A lysine on one of the target's loops sits at the heart of this site, beside strands rich in valine and leucine. The target is a DUF2513 domain-containing protein from Paenibacillus, possibly just one domain of it.

Target sequence: MKRDMEVIIETLKFIEENNENNPKLVIKLDNQEFGLVQYNVGLMFEHGLIHATPVKVSGSRVVEYLVKGLTWEGHEFLDSVRNDNVLEKAKSLAKEKGSKLFDLPFEIIKGLAVKAAQSYFLG

The starting design is a 69-residue minibinder: MTEEELDEIFFQLKIELKFTFLQGVNPLVNKYGGLSDEEQDRIIIDGFQIIDDTANAMEQKVLKIMRGQ

Here is the predicted structure of the unmutated complex.
């Protein structure tokens, strides 16, 4: 299974929309395979984008996560990429270097998103 | 129907049961704040184990029927 930035962003939006009335969430996305979603939620937890507890249930096919909210970093990243103009600019910056934005290391994705936001709002 | 198709059906059933279970539990957690975060997690994880065990037992009953047992 691979890191999927579309799954990650969709998951961040899902958490933001549902967490107020659902203090414990399992992430299920209608158009995404469940195992792929849980794999990416695990990466988000490890990287500090979300508050979560790993669920270790005997005989389970996949590791699941009880998601409890976005971290500060999770909010900041989501805010950087939710604006279509900022995201389009970040994709353009990656393309200038012959790269697809979402194929880059996450630290570089964050850096380009911040740079794009600064250009859009401050320039 | 193959046994692999049955296994996938019960895998999806377990996911739906856990989602529905959380929808029922979340209002109680919000309303009755006498449990710690850890205690709430334990209840939910134990519930997930019960769901998996129950669905697995149901699947075994269906497998016996399919195998003529």
């Amino acid at each position: 299974m691979k890191r999927d930035m579309e799954v990650i962003i969709e998951t961040l939006k899902f958490i933001e929309e549902n967490n107020e009335n659902n203090p414990k969430l399992v992430i299920k996305l209608d158009n995404q395979e469940f195992g792929l979603v849980q794999y990416n939620v695990g990466l988000m937890f490890e990287h500090g984008l979300i508050h979560a507890t790993p669920v270790k249930v005997s005989g389970s096919r996949v590791v699941e996560y009880l998601v409890k909210g976005l971290t500060w970093e999770g909010h900041e990243f989501l805010d950087s990429v939710r604006n279509d103009n900022v995201l389009e600019k970040a994709k353009s910056l990656a393309k200038e270097k012959g790269s697809k934005l979402f194929d880059l290391p996450f630290e570089i994705i964050k850096g380009l998103a911040v740079k794009a936001a600064q250009s859009y709002f401050l320039g | 129907m193959t046994e692999e198709e049955l296994d996938e059906i019960f895998f999806q059933l377990k996911i739906e049961l856990k989602f529905t279970f959380l929808q029922g539990v979340n209002p109680l957690v919000n309303k009755y704040g006498g449990l710690s975060d850890e205690e709430q997690d334990r209840i939910i994880i134990d519930g997930f184990q019960i769901i998996d065990d129950t669905a697995n037992a149901m699947e075994q009953k269906v497998l016996k029927i399919m195998r003529g047992q």

Its first helix runs past the target's Arg61, Phe34, Lys28 and Val26. Its second meets that central lysine, Lys24, along with Lys68, Leu66, Val55 and Val57. Every structure and every effect on binding described here is computed, not measured. Each trial makes one edit to the running best, initially the starting design, and is compared with it.

## Trial 1: Phe11Tyr

The binder's Phe11, on the first helix, rests against the target's Phe34 and Arg61. What does a hydroxyl on its ring do? Phe11Tyr is predicted to leave the complex about as stable as before, so the starting design stays. Tyrosine keeps Arg61 and loses Phe34, suggesting that this ring-to-ring contact is dispensable.

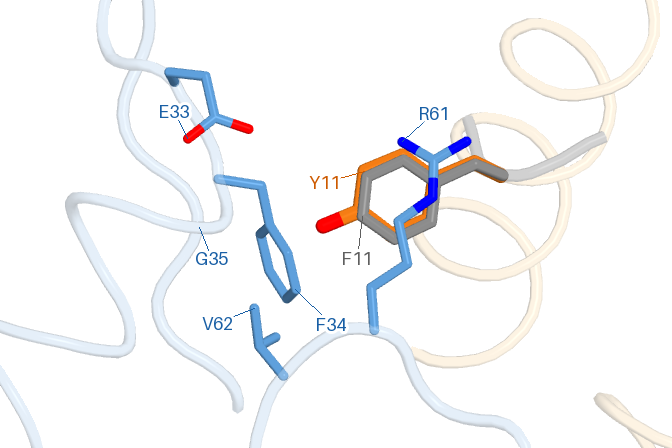
Phe11Tyr near the target's Glu33, Phe34, Arg61 and Val62, with the old side chain gray, the new one orange and target residues blue. The close-ups each come from a single predicted structure, whose polar contacts are dashed; the description keeps to bonds found in a majority of the models.

## Trial 2: Asn26Pro

Further along that helix, Asn26 hydrogen-bonds to the target's Asn22 and Lys24 backbone and touches Pro23. How does proline fare here? Predicted stability hardly moves, and the edit is dropped. Proline makes no lasting target contact, and the binder's Asp37 and Gln40 lose hydrogen bonds to Lys24. New contacts from the binder's Phe48 and Gln49 may compensate.

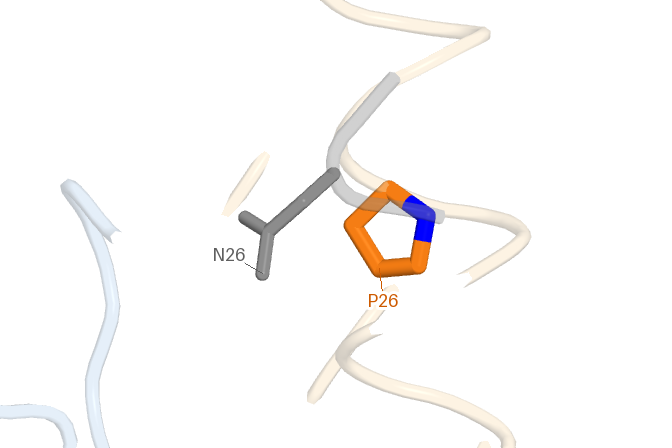
Asn26Pro, with the old binder laid onto the new pose and no target residue close enough to draw.

## Trial 3: Lys18Tyr

Lys18, also on the first helix, forms a salt bridge with the target's Glu64. What if an aromatic ring replaces the charge? The prediction is essentially unchanged, and lysine stays. Tyrosine lies against the target's Val62 and Val63, while the binder's Asp7, Glu8 and Phe11 let go of Arg61. Nonpolar contact seems to substitute for the lost charge pairs.

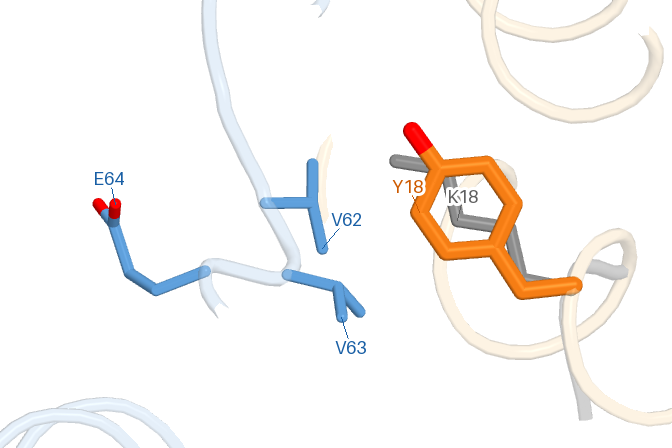
Lys18Tyr beside the target's Val62, Val63 and Glu64.

## Trial 4: Glu16Gly

The first helix makes another salt bridge, from Glu16 to the target's Lys28. What happens when glycine removes the side chain altogether? The edit is predicted neither to stabilize nor to destabilize the complex, and is not kept. Glycine has no steady partner, though the binder's Ile15 now reaches Lys28. The bridge probably contributes little, as is common where water competes for charges.

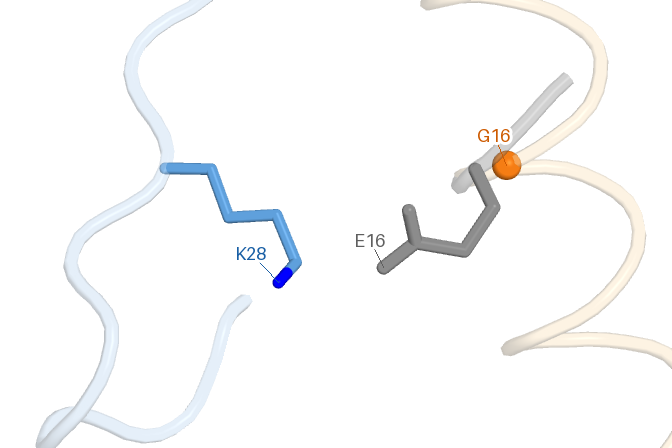
Glu16Gly near the target's Lys28.

## Trial 5: Ile15Tyr

Next door, Ile15 touches Phe34 on a target helix. How does the larger tyrosine compare? It is predicted to destabilize the complex, so isoleucine remains. Yet tyrosine touches the target's Val26, Ile27, Lys28 and Phe34, and hydrogen-bonds to the backbone of Ile27 and Lys28. Its bulk may shift the binder, whose Gln40 loses a hydrogen bond to Lys24 and whose Asp52 nears the like-charged Glu64. More local contact need not mean a better interface.

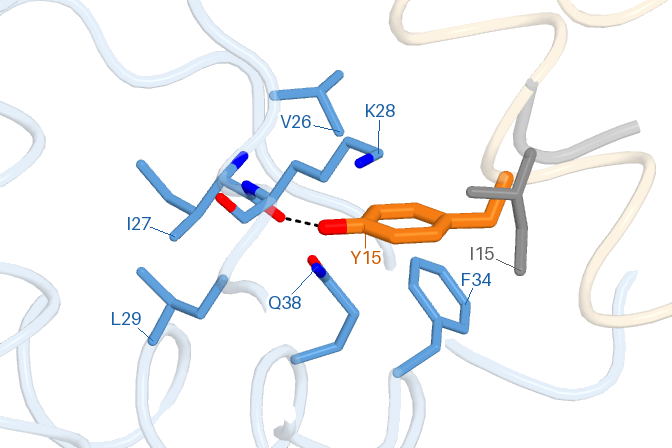
Ile15Tyr among the target's Val26, Ile27, Lys28 and Phe34.

## Trial 6: Asp52Glu

On the second helix, Asp52 touches the target's Val57. What comes of making this acid one carbon longer? Asp52Glu is predicted to stabilize the complex and becomes the running best. Glutamate keeps Val57, extends to the target's Gly59 and Ser60, and hydrogen-bonds to the Ser60 backbone. Reaching this loop apparently outweighs lying near the negative Glu64.

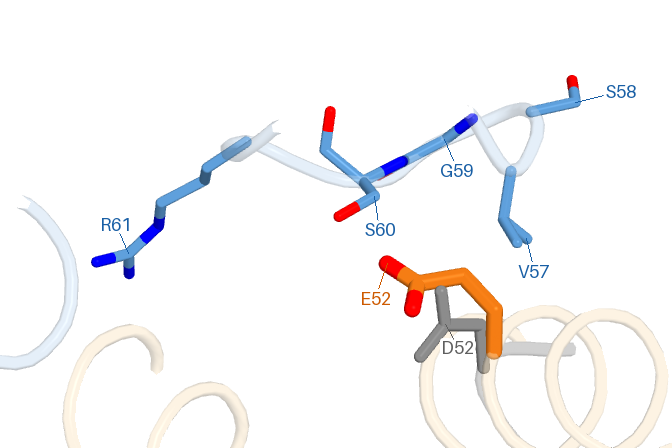
Asp52Glu alongside the target's loop from Val57 to Arg61.

## Trial 7: Lys18Glu

The binder's Lys18 pairs with the target's Glu64. What does reversing its charge do? Computed stability stays about level, and lysine is retained. Glutamate puts like charges close together, and the binder's Asn26 loses some contact with the target's Asn22 and Pro23. With tyrosine also tolerated, the salt bridge at position 18 looks inessential.

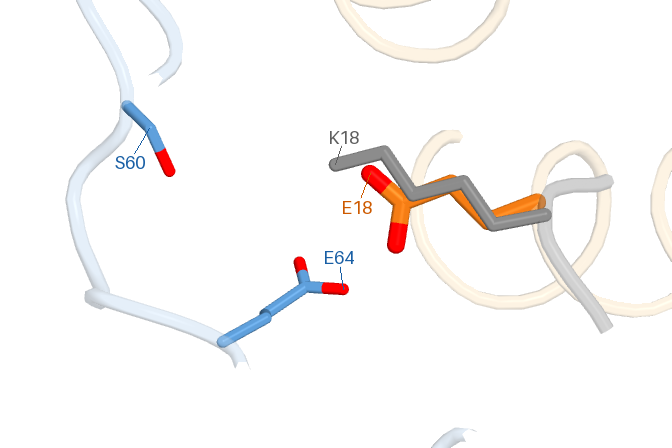
Lys18Glu near the target's Ser60 and Glu64.

## Trial 8: Phe11Tyr

In the running best, the binder's Phe11 lies against the target's Arg61 and Val62. How does tyrosine behave in this setting? Once again the complex is predicted to be about equally stable, and phenylalanine stays. Tyrosine holds only Arg61. Both rings can lie along an arginine side chain, which may be why they are interchangeable.

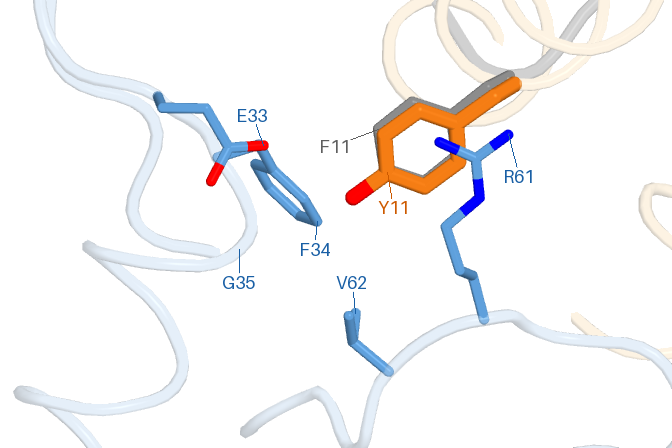
Phe11Tyr with the target's Phe34, Arg61 and Val62 nearby.

## Trial 9: Ile15Val

The binder's Ile15 still meets the target's Phe34. What if it shrinks to valine? No appreciable change in stability is predicted, so the running best stands. Valine touches the target's Phe34 and Lys28. Set beside the tyrosine result, this suggests that a compact nonpolar side chain suffices here, while a large ring is harder to accommodate.

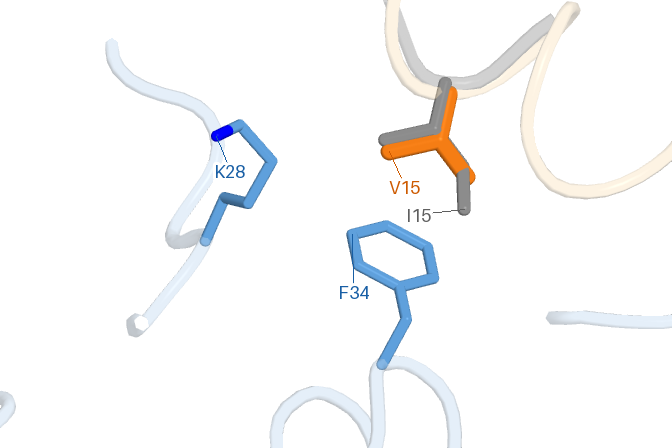
Ile15Val next to the target's Lys28 and Phe34.

## Trial 10: Ile45Trp

Ile45, on the second helix, sits against Val55 on a target strand. What does tryptophan make of this spot? It is predicted to destabilize the complex severely and is discarded. The binder can no longer be placed reliably, so its new contacts are unknown. A plausible reading is that the large indole cannot fit between helix and strand.

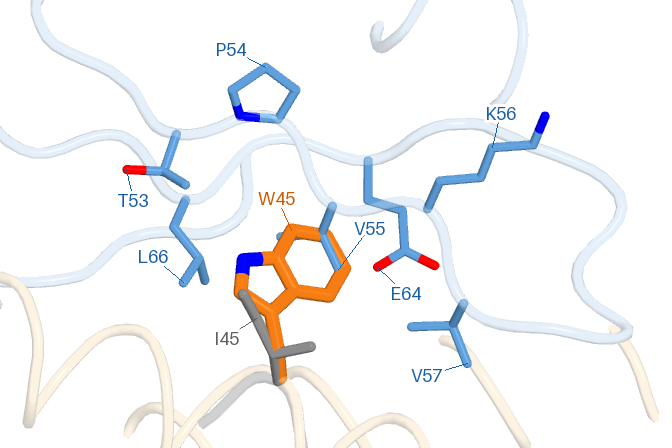
Ile45Trp laid onto the earlier design's pose, near the target's Thr53, Val55, Val57 and Leu66.

## Trial 11: Asp41Glu

One turn away, Asp41 forms salt bridges with the target's Lys24 and Lys68, hydrogen-bonds to Thr53 and touches Leu66. What does an extra carbon do for this acid? Asp41Glu is predicted to destabilize the complex, and aspartate stays. Glutamate keeps all those partners, but the binder's Asp37 loses its backbone hydrogen bond to Lys24 and some contact with Lys68. The longer chain probably disturbs a network already spaced for aspartate.

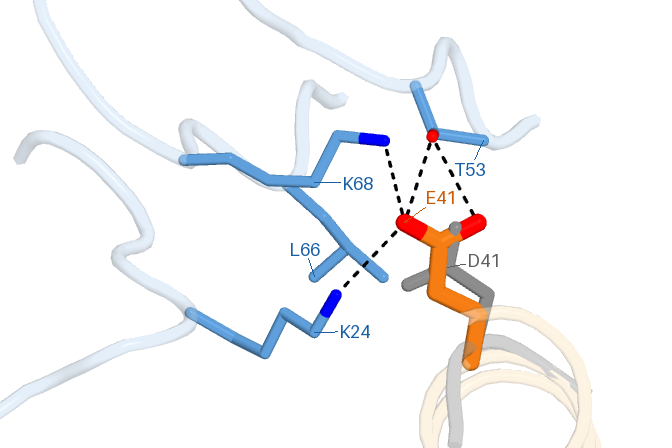
Asp41Glu among the target's Lys24, Thr53, Leu66 and Lys68.

## Trial 12: Phe48Val

Phe48, on the same helix, covers the target's Val26 and Leu66. How does the much smaller valine compare? The two designs come out about even in predicted stability, and phenylalanine is retained. Valine touches the target's Val55 and Val57 instead. This nonpolar patch seems broad enough to offer either side chain a partner.

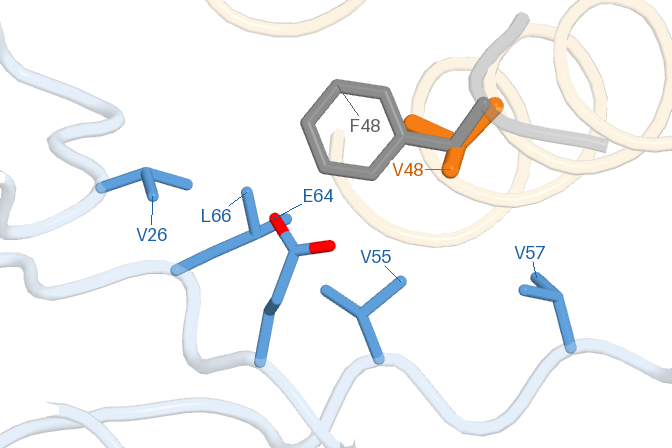
Phe48Val facing the target's Val26, Val55, Val57 and Leu66.

## Trial 13: Phe19Leu

Back on the first helix, Phe19 leans on the target's Lys28. What follows from trading its ring for leucine? The edit is predicted to stabilize the complex and joins Glu52 in the running best. Leucine keeps Lys28 and adds the target's Val26. Its branched shape probably fits better between the valine and the lysine's hydrocarbon stem.

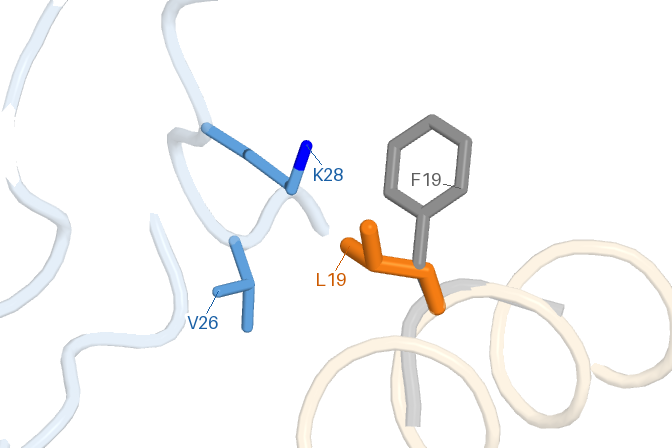
Phe19Leu beside the target's Val26 and Lys28.

## Trial 14: Gly24Ala

The binder's Gly24 lies in the first helix without a steady target contact. What does alanine, which generally favors helices, change? In predicted stability, next to nothing, and glycine stays. Alanine finds no partner either, so any benefit to the helix seems not to reach the interface.

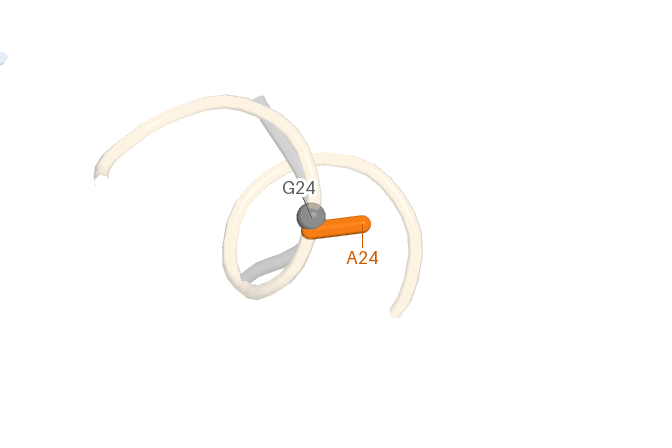
Gly24Ala, with no target residue near enough to show.

## Trial 15: Leu22Tyr

Leu22, on the first helix, touches the target's Val26. How does tyrosine do in its place? The prediction is that it destabilizes the complex, so leucine remains. Tyrosine keeps Val26 and adds the target's Lys24, but the binder's Asn26 loses its hydrogen bonds to Asn22 and the Lys24 backbone. The ring may crowd this loop. Those bonds are unlikely to be the whole explanation, since Asn26Pro removes them at no clear predicted cost.

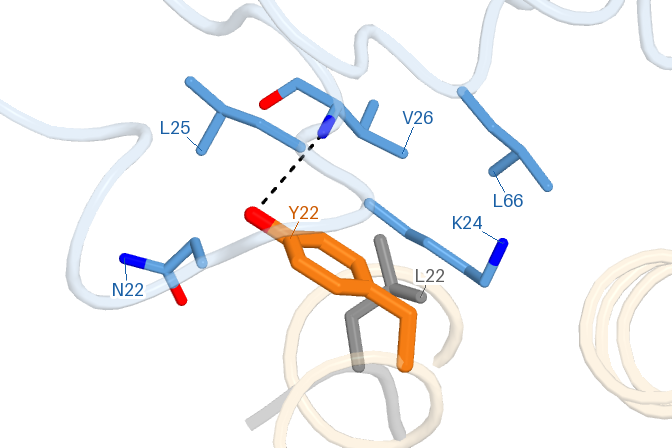
Leu22Tyr near the target's Asn22, Lys24, Leu25 and Val26.

## Trial 16: Gln60Leu

Gln60, late in the second helix, has no regular partner on the target. What happens if it turns nonpolar? The complex is expected to be about as stable either way, and the edit is set aside. Leucine likewise makes no lasting contact, presumably because the position is too remote.

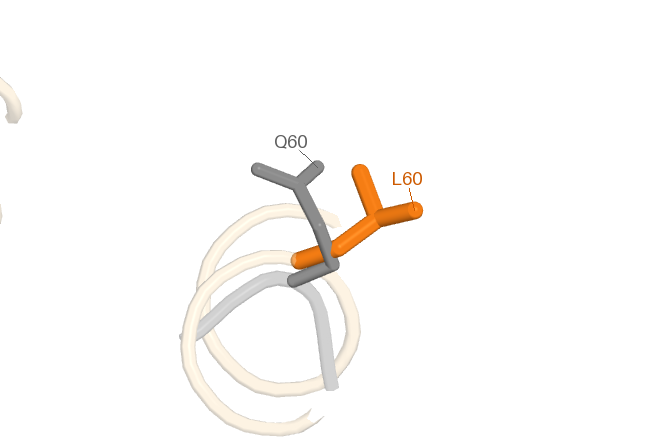
Gln60Leu, with no target residue within drawing range.

## Trial 17: Lys14Leu

Lys14, on the first helix, only grazes the target's Gly59. What is the effect of an uncharged leucine? It leaves predicted stability much as it was and is not adopted. Leucine makes no steady contact, suggesting that the lysine's charge does little for this interface.

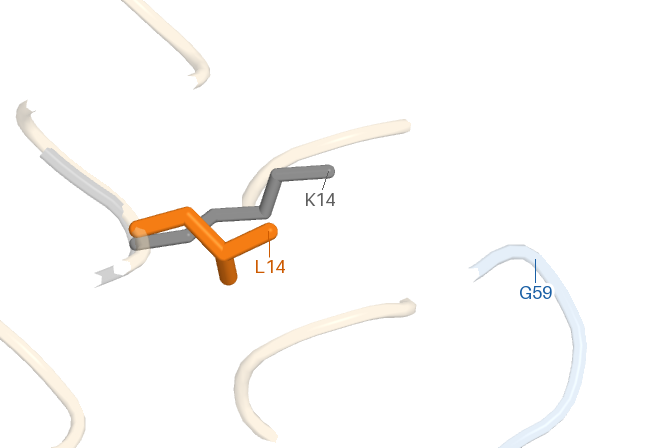
Lys14Leu near the target's Gly59.

## Trial 18: Lys14Gly

And if the binder's Lys14, with its faint touch on the target's Gly59, gives way to glycine? Again no real shift in stability is predicted, and lysine stays. Glycine has no lasting partner, and the binder's Phe11 slips off the target's Val62. Together, the two edits suggest that position 14 is peripheral.

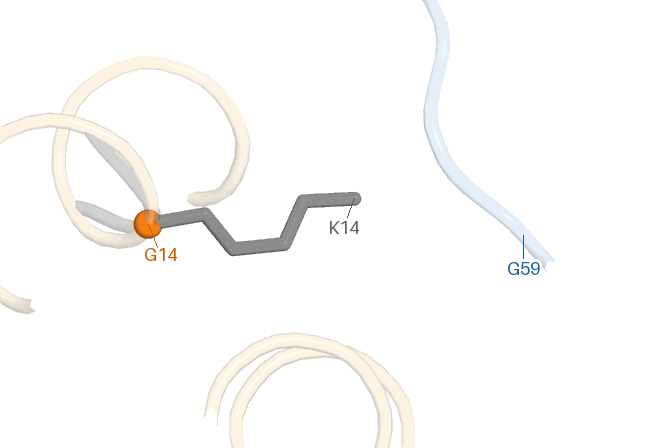
Lys14Gly, shown with the target's Gly59.

## Trial 19: Pro27Lys

Pro27 sits in the first helix and makes no steady contact with the target. What does lysine do there? Pro27Lys is predicted to stabilize the complex and becomes the running best. Lysine has no lasting partner either, so direct contact does not explain the gain. Nearby, the binder's Leu22 picks up the target's Lys24 and Leu25, and its Asn30 hydrogen-bonds to the Asn21 backbone, although Val29 loses Pro23 and Gln40 loses a hydrogen bond to Lys24. Proline interrupts helical hydrogen bonding, so removing it may let this stretch settle against the target's loop.

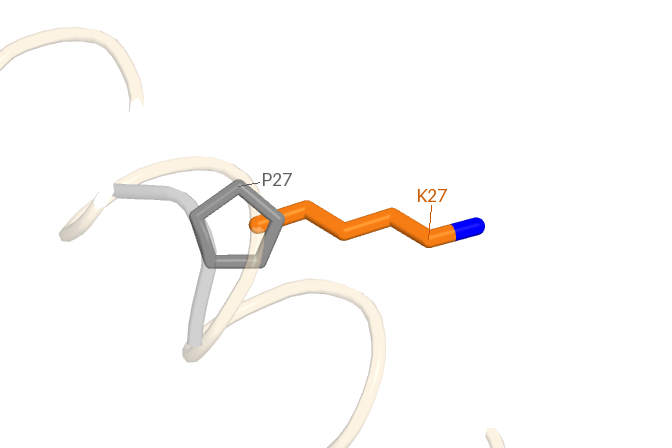
Pro27Lys, with no target residue close enough to appear.

## What this target wants

The best design overall carries Asp52Glu, Phe19Leu and Pro27Lys. Together they are predicted to stabilize the complex greatly relative to the start, and the interface is modelled with confidence.

Final sequence: MTEEELDEIFFQLKIELKLTFLQGVNKLVNKYGGLSDEEQDRIIIDGFQIIEDTANAMEQKVLKIMRGQ

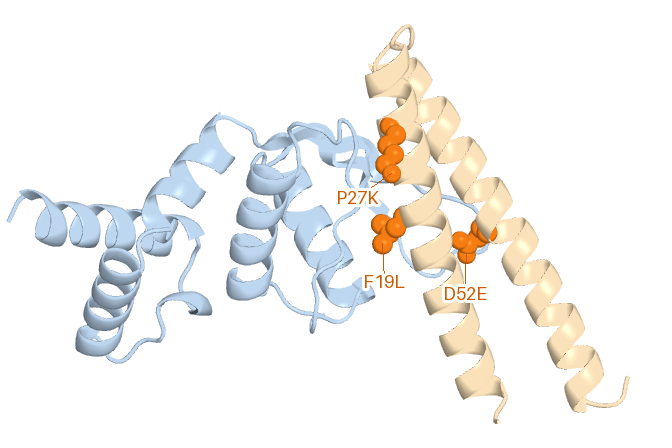
The final complex, with the target pale blue, the binder pale orange and side chains that differ from the start as orange spheres.

The predictions favor acids facing the target's Lys24 and Lys68, supplied by the binder's Asp37 and Asp41, with the short aspartate preferred at 41. At binder position 52 they favor the longer glutamate, which reaches the target's Ser60 backbone. Acid length should match the distance to be spanned.

The nonpolar core favors moderately sized side chains: leucine at binder positions 19 and 22 against the target's Val26, isoleucine or valine at 15 against Phe34, and isoleucine at 45 against Val55. The binder's Ile44, never edited, and Phe48 cover the target's Leu66, though valine also serves at 48. Binder positions 11, 14, 16 and 18 tolerate the edits tried, and the salt bridges from 16 and 18 appear optional.

The predictions argue against large rings at binder positions 15, 22 and above all 45, and prefer leucine to phenylalanine at 19. They also favor lysine over proline at 27, probably because the shape of the helix matters even where a side chain has no partner on the target.